Mutating a nanobody against a molybdopterin synthase sulfur carrier subunit

The target is the molybdopterin synthase sulfur carrier subunit from Phlebotomus.

Target sequence: MSDRVQVKVLFFAKCREIAGVSSVLYCVPPRVDRHLLVDEICDKFGFGNIRENLIVAINEQYCSAEAGGVLEIKEGDEIALIPPISGG

Starting nanobody, numbered sequentially along the chain: QVQLVESGGGSVQAGGSLRLSCVASGDISSIKLVGWFRQAPGKEREGVAALDSEDLIIYYADSVKGRFTVSLDNAKNTVYLQMNSLKPEDTALYYCAARPSSRGRFNPPEEYDYWGQGTQVTVSA

Co-folded model of the target and the binder:
């Protein structure tokens, strides 16, 4: 049996423009390193130029404060990639 | 040299369901993205859904999210499109398409190298 769960990855602002869609479904391990997951998504969708500035949220909770870096992911979770938007 | 053969089209009433199949054969090891497209009379061919078979990423057009599901049976080299809660505006000729790169957007039809001949889906009110 596959050891993967399906999540919804949401793209906002520049990420949505680059990806050409507002979201995708992505099958990931239920325990995954946060930075590795973000790196994989950025590589796949071409977010390299904005990678270091992305804010990541899981189920509407920002992830920047978590120590350890391992995410516990369950079926149906939502992962949002949010670039900071300069004032304008 | 990739061949794609769609099946499963037909006529249903609104609210009904159909499952389309796309069987791939030939040099399929080079294919990274398989997509479903549709073309209604008088309209341009539009991307409906796609599956990245390498990374298991699934794309849906906004108009079908929550109603359509794409899946892969690797053992049979078959991609399915399960279409639920069908509406008359889903009436179209549905095509399976494939390409060797999963980079970029899923929905431009000009990015796909291989195409099936299409299977008709008709949804009556």
């Amino acid at each position: 049996m596959s050891d993967r769960v399906q999540v919804k990855v949401l793209f906002f602002a520049k990420c949505r423009e680059i990806a050409g869609v507002s979201s995708v479904l992505y099958c990931v391990p239920p325990r995954v390193d946060r930075h590795l997951l973000v790196d994989e998504i950025c590589d796949k969708f071409g977010f390299g130029n904005i990678r270091e500035n992305l804010i990541v949220a899981i189920n509407e909770q920002y992830c920047s404060a978590e120590a350890g870096g391992v995410l516990e992911i369950k079926e149906g979770d939502e992962i949002a990639l949010i670039p900071p938007i300069s004032g304008g | 040299q990739v061949q794609l053969v769609e099946s499963g089209g037909g006529s249903v009433q609104a609210g009904g369901s159909l499952r389309l199949s796309c069987v791939a054969s030939g040099d399929i090891s080079s294919i990274k993205l398989v997509g479903w497209f549709r073309q209604a009379p008088g309209k341009e061919r539009e991307g409906v859904a796609a599956l990245d078979s390498e990374d298991l990423i699934i794309y849906y057009a906004d108009s079908v999210k929550g109603r359509f599901t794409v899946s892969l049976d690797n053992a049979k080299n078959t991609v399915y499109l399960q279409m639920n809660s069908l509406k008359p505006e889903d009436t179209a000729l549905y095509y399976c398409a494939a390409r060797p790169s999963s980079r970029g957007r899923f929905n431009p039809p000009e990015e796909y190298d291989y195409w099936g001949q299409g299977t008709q889906v008709t949804v009556s009110a």

All structures and binding effects here were computed with a model rather than measured.

1. Ile58Met + Tyr59His + Arg105Tyr. In the binder's CDR2, Ile58 paired backbones with target Leu25, and Tyr59 rested on target Val24 and Phe45. In CDR3, Arg105 lay against target Ala19 and Gly20 and hydrogen-bonded to Glu17's backbone. The predicted binding verdict was much worse than the starting design, which remained the incumbent. No reliable pose emerged, and with both loops altered, the damage could not be traced to one mutation.

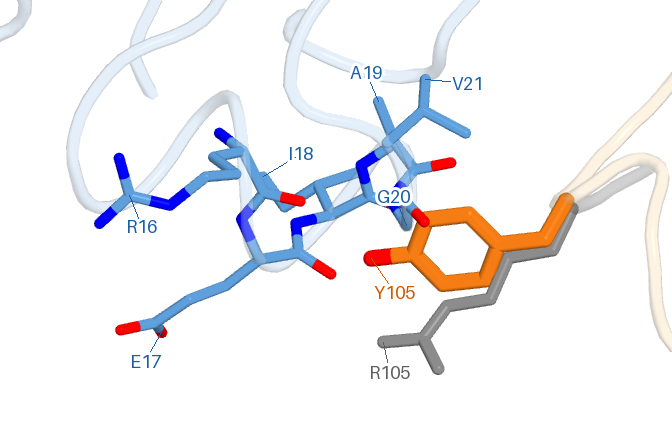
Arg105Tyr laid onto the earlier pose near target residues Arg16 to Val21, with the old side chain gray, the new one orange and the target blue. The close-ups each come from a single predicted structure, whose polar contacts are dashed; the text follows the consensus of the predictions, so the two can differ.

2. Leu56Trp + Ser102Lys + Arg105Pro + Asn107Leu. Binder Leu56 contacted target Cys27, Ser102 hydrogen-bonded to target Lys44, Arg105 reached target Glu17, and Asn107 grazed target Gly20. The set seemed highly unfavorable to predicted binding and was discarded. The model could not place it confidently. Possibly the new lysine repelled Lys44, while proline could not replace arginine's hydrogen bond.

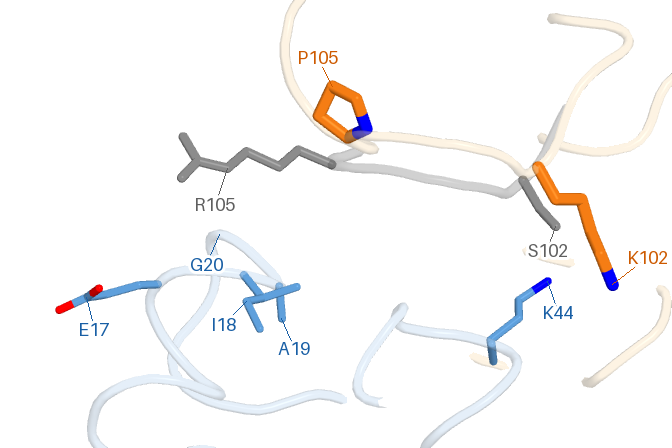
Arg105Pro and Ser102Lys laid onto the earlier pose, with target Glu17 to Gly20 and Lys44.

3. Asp55Ser + Arg105Lys + Asn107His. Binder Asp55 formed a salt bridge with target Lys44, while Arg105 and Asn107 lay by target Gly20. Predicted binding moved downward, and the incumbent stayed. The pose was again uncertain. Keeping a positive charge at 105 was not enough in this combination, though the missing Asp55 carboxylate may also have mattered.

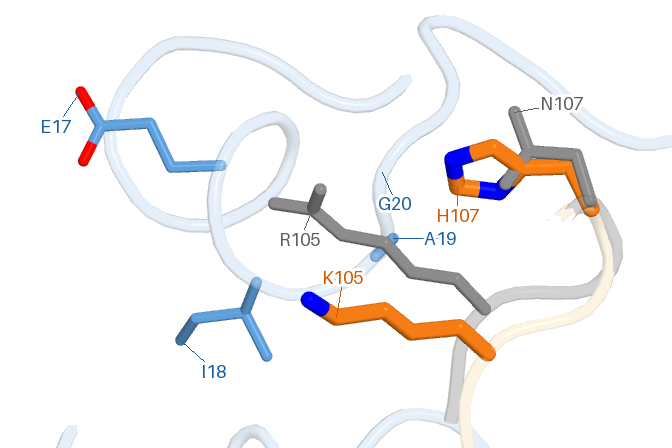
Arg105Lys and Asn107His laid onto the earlier pose beside target Glu17 to Gly20.

4. Glu54Asp + Leu56Thr. In CDR2, Glu54 had no stable partner, and Leu56 touched target Cys27 and paired with its backbone. Modelled binding improved, making this mutant the incumbent. Thr56 kept the pairing, leaned on target Tyr26 and hydrogen-bonded to target Arg4, while Asp54 remained unengaged. Elsewhere, binder Gly104 gained a backbone bond to target Lys44, and Asp55 lost its salt bridge. Threonine favors extended backbones and carries a hydroxyl, which probably suited this strand edge.

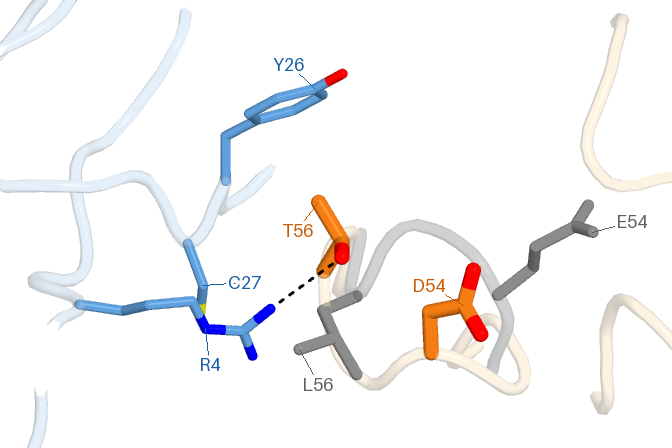
Leu56Thr and Glu54Asp, with target Arg4, Tyr26 and Cys27.

5. Asp55Ala + Ile57Val + Ser101Gly + Gly104Ile. Binder Asp55 now only brushed target Cys27, and Ile57 sat against target Val24, Tyr26 and Lys44. Ser101 had no lasting contact, and Gly104 offered just its backbone bond. The screen predicted stronger binding, and all four were carried forward.

   Ile104 kept that bond and added side-chain packing against target Lys44 and Phe45, and Val57 also reached Phe45. Ala55 grazed the target and Gly101 stayed clear. Binder Asp54 gained a salt bridge to Lys44, although Lys32 approached that like charge and Lys65, Arg103 and Arg105 lost polar contacts. Better hydrophobic coverage of Phe45 plausibly outweighed those costs.

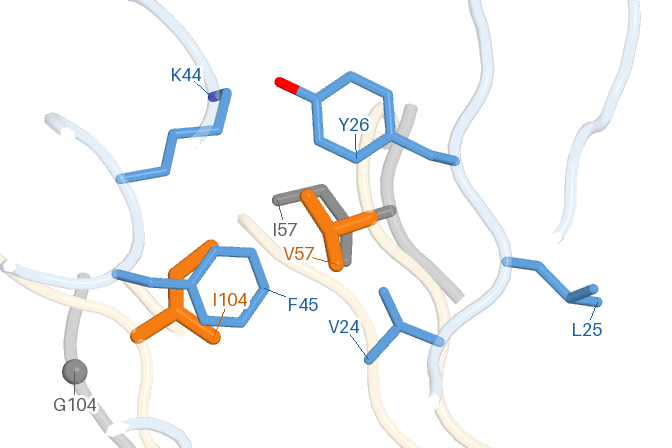
Ile57Val and Gly104Ile, with target Val24, Tyr26, Lys44 and Phe45.

6. Thr56Ile + Val57Ile + Ile104Val. Binder Thr56 hydrogen-bonded to target Arg4 and touched Tyr26 and Lys44, while Val57 and Ile104 shared target Lys44 and Phe45. As a result of these swaps, expected affinity decreased, so they were dropped. Positions 57 and 104 kept their partners, but Ile56 lost Arg4 and Lys44, and binder Asp52 and Asp54 both lost their salt bridges to Lys44. Even conservative changes apparently could disturb the polar contacts nearby.

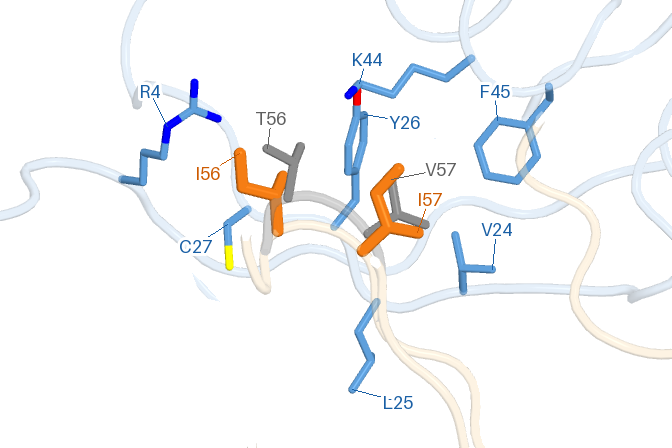
Val57Ile and Thr56Ile, with target Arg4, Val24 to Cys27, Lys44 and Phe45.

7. Ala55Pro + Ile58Leu + Arg103Trp. Binder Ala55 skimmed target Arg4 and Cys27, Ile58 paired with target Leu25, and Arg103 lay on target Gly46. The computed verdict was worse binding, leaving the incumbent in place. Pro55 reached target Tyr26, Glu40 and Lys44, Leu58 added packing against Leu25, and Trp103 stayed on Gly46. However, binder Asp54 lost its salt bridge and Thr56 lost Arg4 and Tyr26, perhaps because proline reshaped the CDR2 turn.

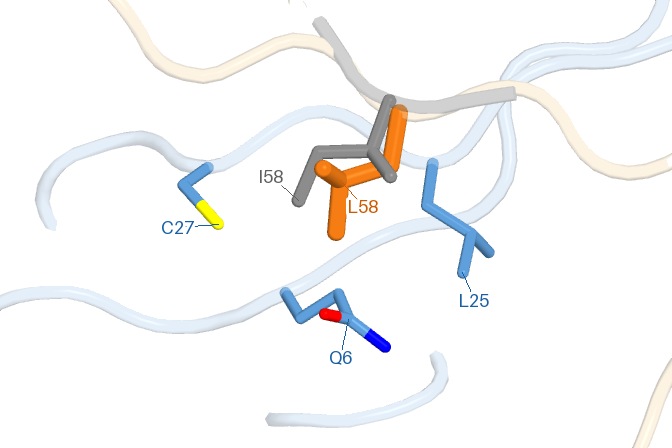
Ile58Leu, with target Gln6, Leu25 and Cys27.

8. Leu33Val + Arg103Thr + Asn107Trp. Leu33 in CDR1 made no steady contact. In CDR3, Arg103 touched target Gly46, and Asn107 brushed target Gly20 and Val21. These mutations appeared favorable to predicted binding and joined the incumbent. Thr103 settled against target Phe45, while Val33 and Trp107 had no stable partners. Binder Arg105 now lay along target Ile18 and hydrogen-bonded to the backbones of Ile18 and Phe45. CDR3 may have seated better against these two helices, though no mutation was isolated.

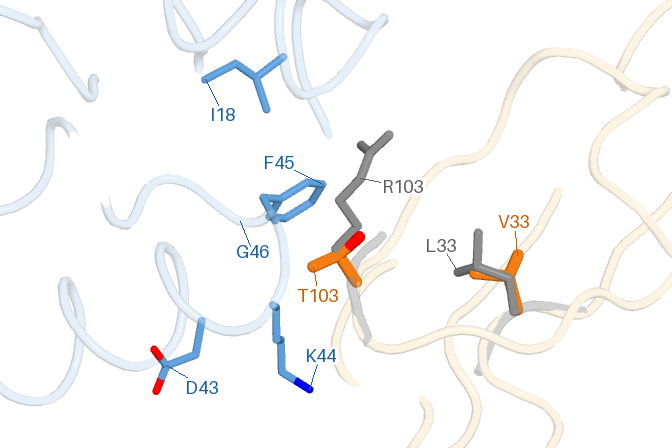
Arg103Thr and Leu33Val, with target Ile18 and Asp43 to Gly46.

9. Asp54Glu + Thr56Ser + Thr103Arg + Ile104Gly. Binder Asp54 bridged to target Lys44, Thr56 packed against target Tyr26 and Lys44, and Thr103 and Ile104 covered target Phe45. The predicted direction was sharply downward, and nothing was kept. No dependable pose was found. Serine and glycine removed nonpolar surface from both loops, which probably left Lys44 and Phe45 poorly covered.

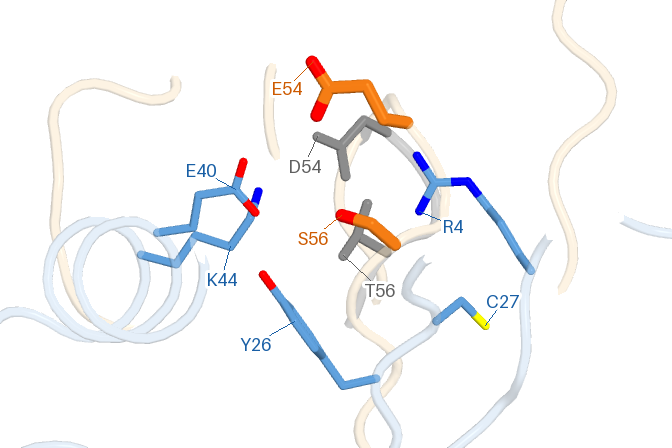
Thr56Ser and Asp54Glu, with target Arg4, Tyr26, Cys27, Glu40 and Lys44.

10. Thr56Ala + Val57Phe + Phe106Tyr. Binder Thr56 leaned on target Tyr26 and Lys44, Val57 touched both plus Val24 and Phe45, and Phe106 hardly reached target Val24. Modelled binding deteriorated against the incumbent, which stood. Ala56 retained only its backbone pairing. Phe57 traded target Val24 for Ile41, and Tyr106 contacted target Val21, Val24 and Phe45. Binder Asp52 lost its salt bridge, and Arg105 its bond to Phe45. The aromatics' new packing apparently did not repay those losses.

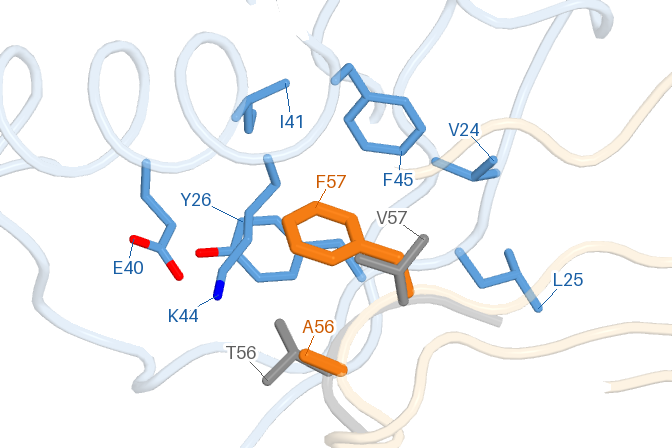
Val57Phe and Thr56Ala, with target Val24, Tyr26, Ile41, Lys44 and Phe45.

11. Ile28Thr + Pro109Glu. Neither Ile28 in CDR1 nor Pro109 in CDR3 consistently touched the target. The screen predicted essentially unchanged binding, and the incumbent was retained. Both replacements also stayed out of contact, which likely explains why their added polarity mattered so little.

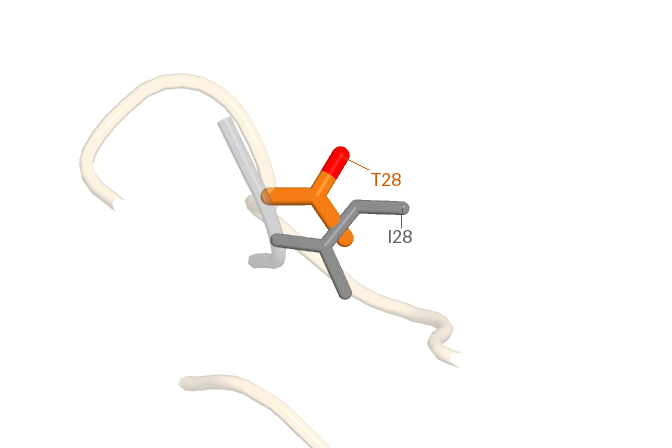
Ile28Thr, with no target residue close enough to be drawn.

12. Val57Ile + Ile58Leu + Ile104Val. Binder Val57 and Ile104 shared target Lys44 and Phe45, and Ile58 paired with target Leu25. Expected affinity fell steeply, so the set was rejected. No trustworthy pose remained to explain why. Each mutation had appeared in an earlier losing mutant, suggesting that side-chain shape mattered here as well as hydrophobicity.

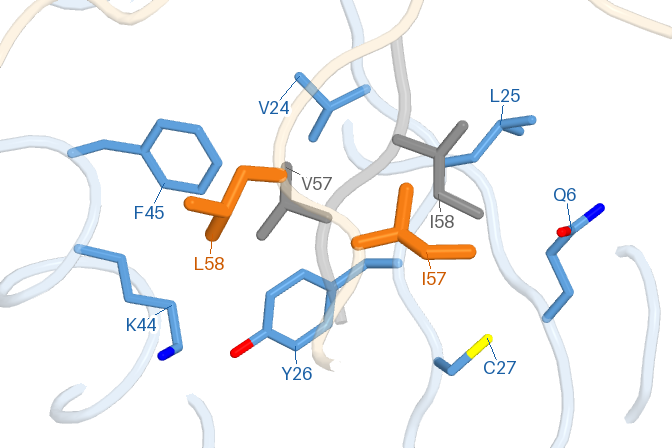
Val57Ile and Ile58Leu, with target Gln6, Val24 to Cys27, Lys44 and Phe45.

13. Asp52Glu + Ser102Thr. Asp52 in CDR2 formed a salt bridge with target Lys44, and Ser102 in CDR3 grazed target Asp43. The verdict was weaker predicted binding, and the incumbent held. Glu52 kept the bridge and also pressed against Lys44, while Thr102 remained marginal. Binder Phe106 gained target Val21, but Thr56 lost Lys44. The longer acid may have crowded the lysine, although the contacts gave no clear explanation.

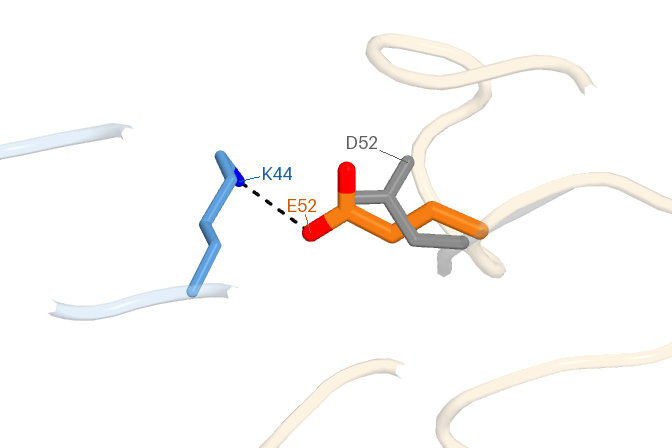
Asp52Glu beside target Lys44.

14. Tyr59Lys + Thr103Ser. Binder Tyr59 rested on target Val21, and Thr103 on target Phe45. The pair seemed inconsequential for predicted binding and was not adopted. Lys59 stretched across target Val21, Ser23 and Val24, hydrogen-bonding to Ser23's backbone, and Ser103 still touched Phe45. Binder Arg105 shifted its packing from target Ile18 to Ala19 and lost its bond to Phe45. Gains and losses may have canceled.

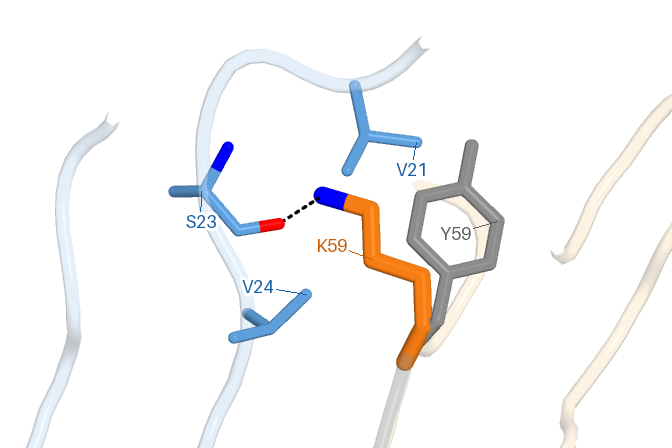
Tyr59Lys, with target Val21, Ser23 and Val24.

15. Thr56Tyr + Tyr59Leu + Ile104His. Binder Thr56 sat against target Tyr26 and Lys44, Tyr59 against target Val21, and Ile104 against target Lys44 and Phe45. Computed binding went far downward, so the incumbent stayed. The model found no convincing arrangement. Two rings introduced near Lys44 may have fitted badly, and histidine was a more polar cover for Phe45.

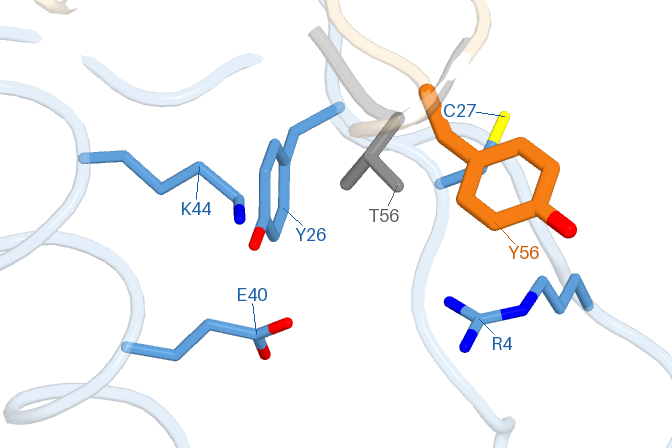
Thr56Tyr, with target Arg4, Tyr26, Cys27, Glu40 and Lys44.

16. Ala55Gly + Ile104Phe + Phe106Ile. Binder Ala55 and Phe106 only brushed target Cys27 and Val24, respectively, whereas Ile104 lay against target Lys44 and Phe45. Predicted binding deteriorated greatly, and the mutant was discarded. Its placement was unresolved. Phenylalanine may have been too bulky at 104, or glycine may have loosened CDR2.

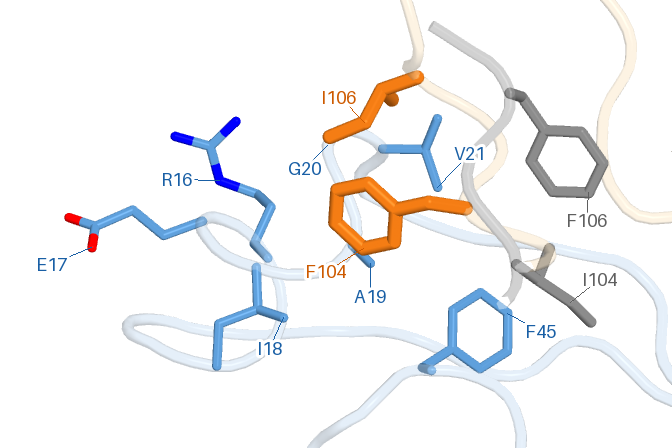
Ile104Phe and Phe106Ile laid onto the earlier pose, with target Arg16 to Val21 and Phe45.

17. Ala55Ile + Pro100Arg + Phe106Leu. Binder Ala55 and Phe106 made the same faint contacts, and Pro100 in CDR3 had no steady partner. The screen predicted stronger binding, and this mutant became the incumbent. Ile55's backbone hydrogen-bonded to target Arg4, and Leu106 paired backbones with target Ala19 while packing against Val21. Arg100 stayed unengaged. Binder Trp107 reached target Gly20, though Val57 lost Lys44. Leucine may have let CDR3 settle closer, but the three mutations share the credit.

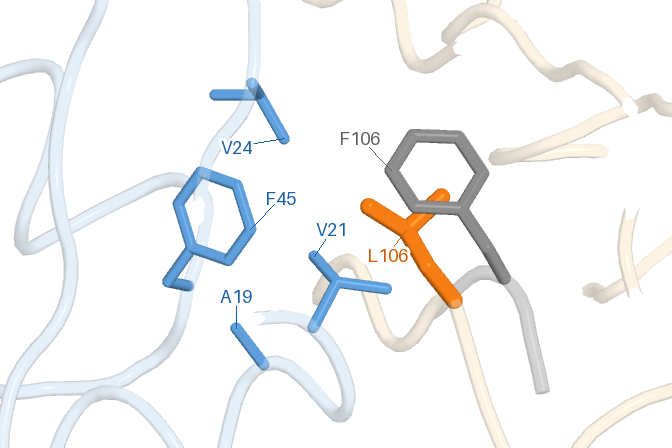
Phe106Leu, with target Ala19, Val21, Val24 and Phe45.

Mutant 17 was the best overall, with a confidently modelled interface and far better predicted binding than the start. It accumulated the changes from mutants 4, 5, 8 and 17.

Final sequence: QVQLVESGGGSVQAGGSLRLSCVASGDISSIKVVGWFRQAPGKEREGVAALDSDITVIYYADSVKGRFTVSLDNAKNTVYLQMNSLKPEDTALYYCAARRGSTIRLWPPEEYDYWGQGTQVTVSA

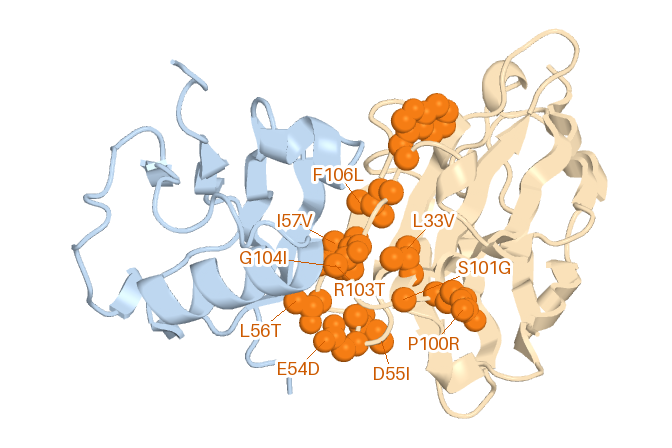
The final complex, with the target pale blue, the binder pale orange and side chains that differ from the start as orange spheres.

So what does this target want? The predictions favor a CDR2 that pairs with its exposed strand, binder 56 to target Cys27 and binder 58 to target Leu25. They favor compact, branched side chains there: Thr56 against target Tyr26, Val57 against target Val24, Tyr26 and Phe45, and isoleucine at 58. The short acids Asp52 and Asp54 supply salt bridges to target Lys44.

In CDR3, they favor a small residue at 103 and isoleucine at 104 to cover target Phe45, arginine at 105 to bond with the backbones of target Ile18 and Phe45, and leucine at 106 against target Val21. Binder positions 28 and 109 looked tolerant, as did 59 with lysine.

The changes to avoid, by these predictions, are aromatics at 56, 57 or 104, trimming Thr56 or Ile104, replacing Arg105, and anything that displaces the acids from Lys44. Every mutant changed several residues, so these preferences are inferences from combinations.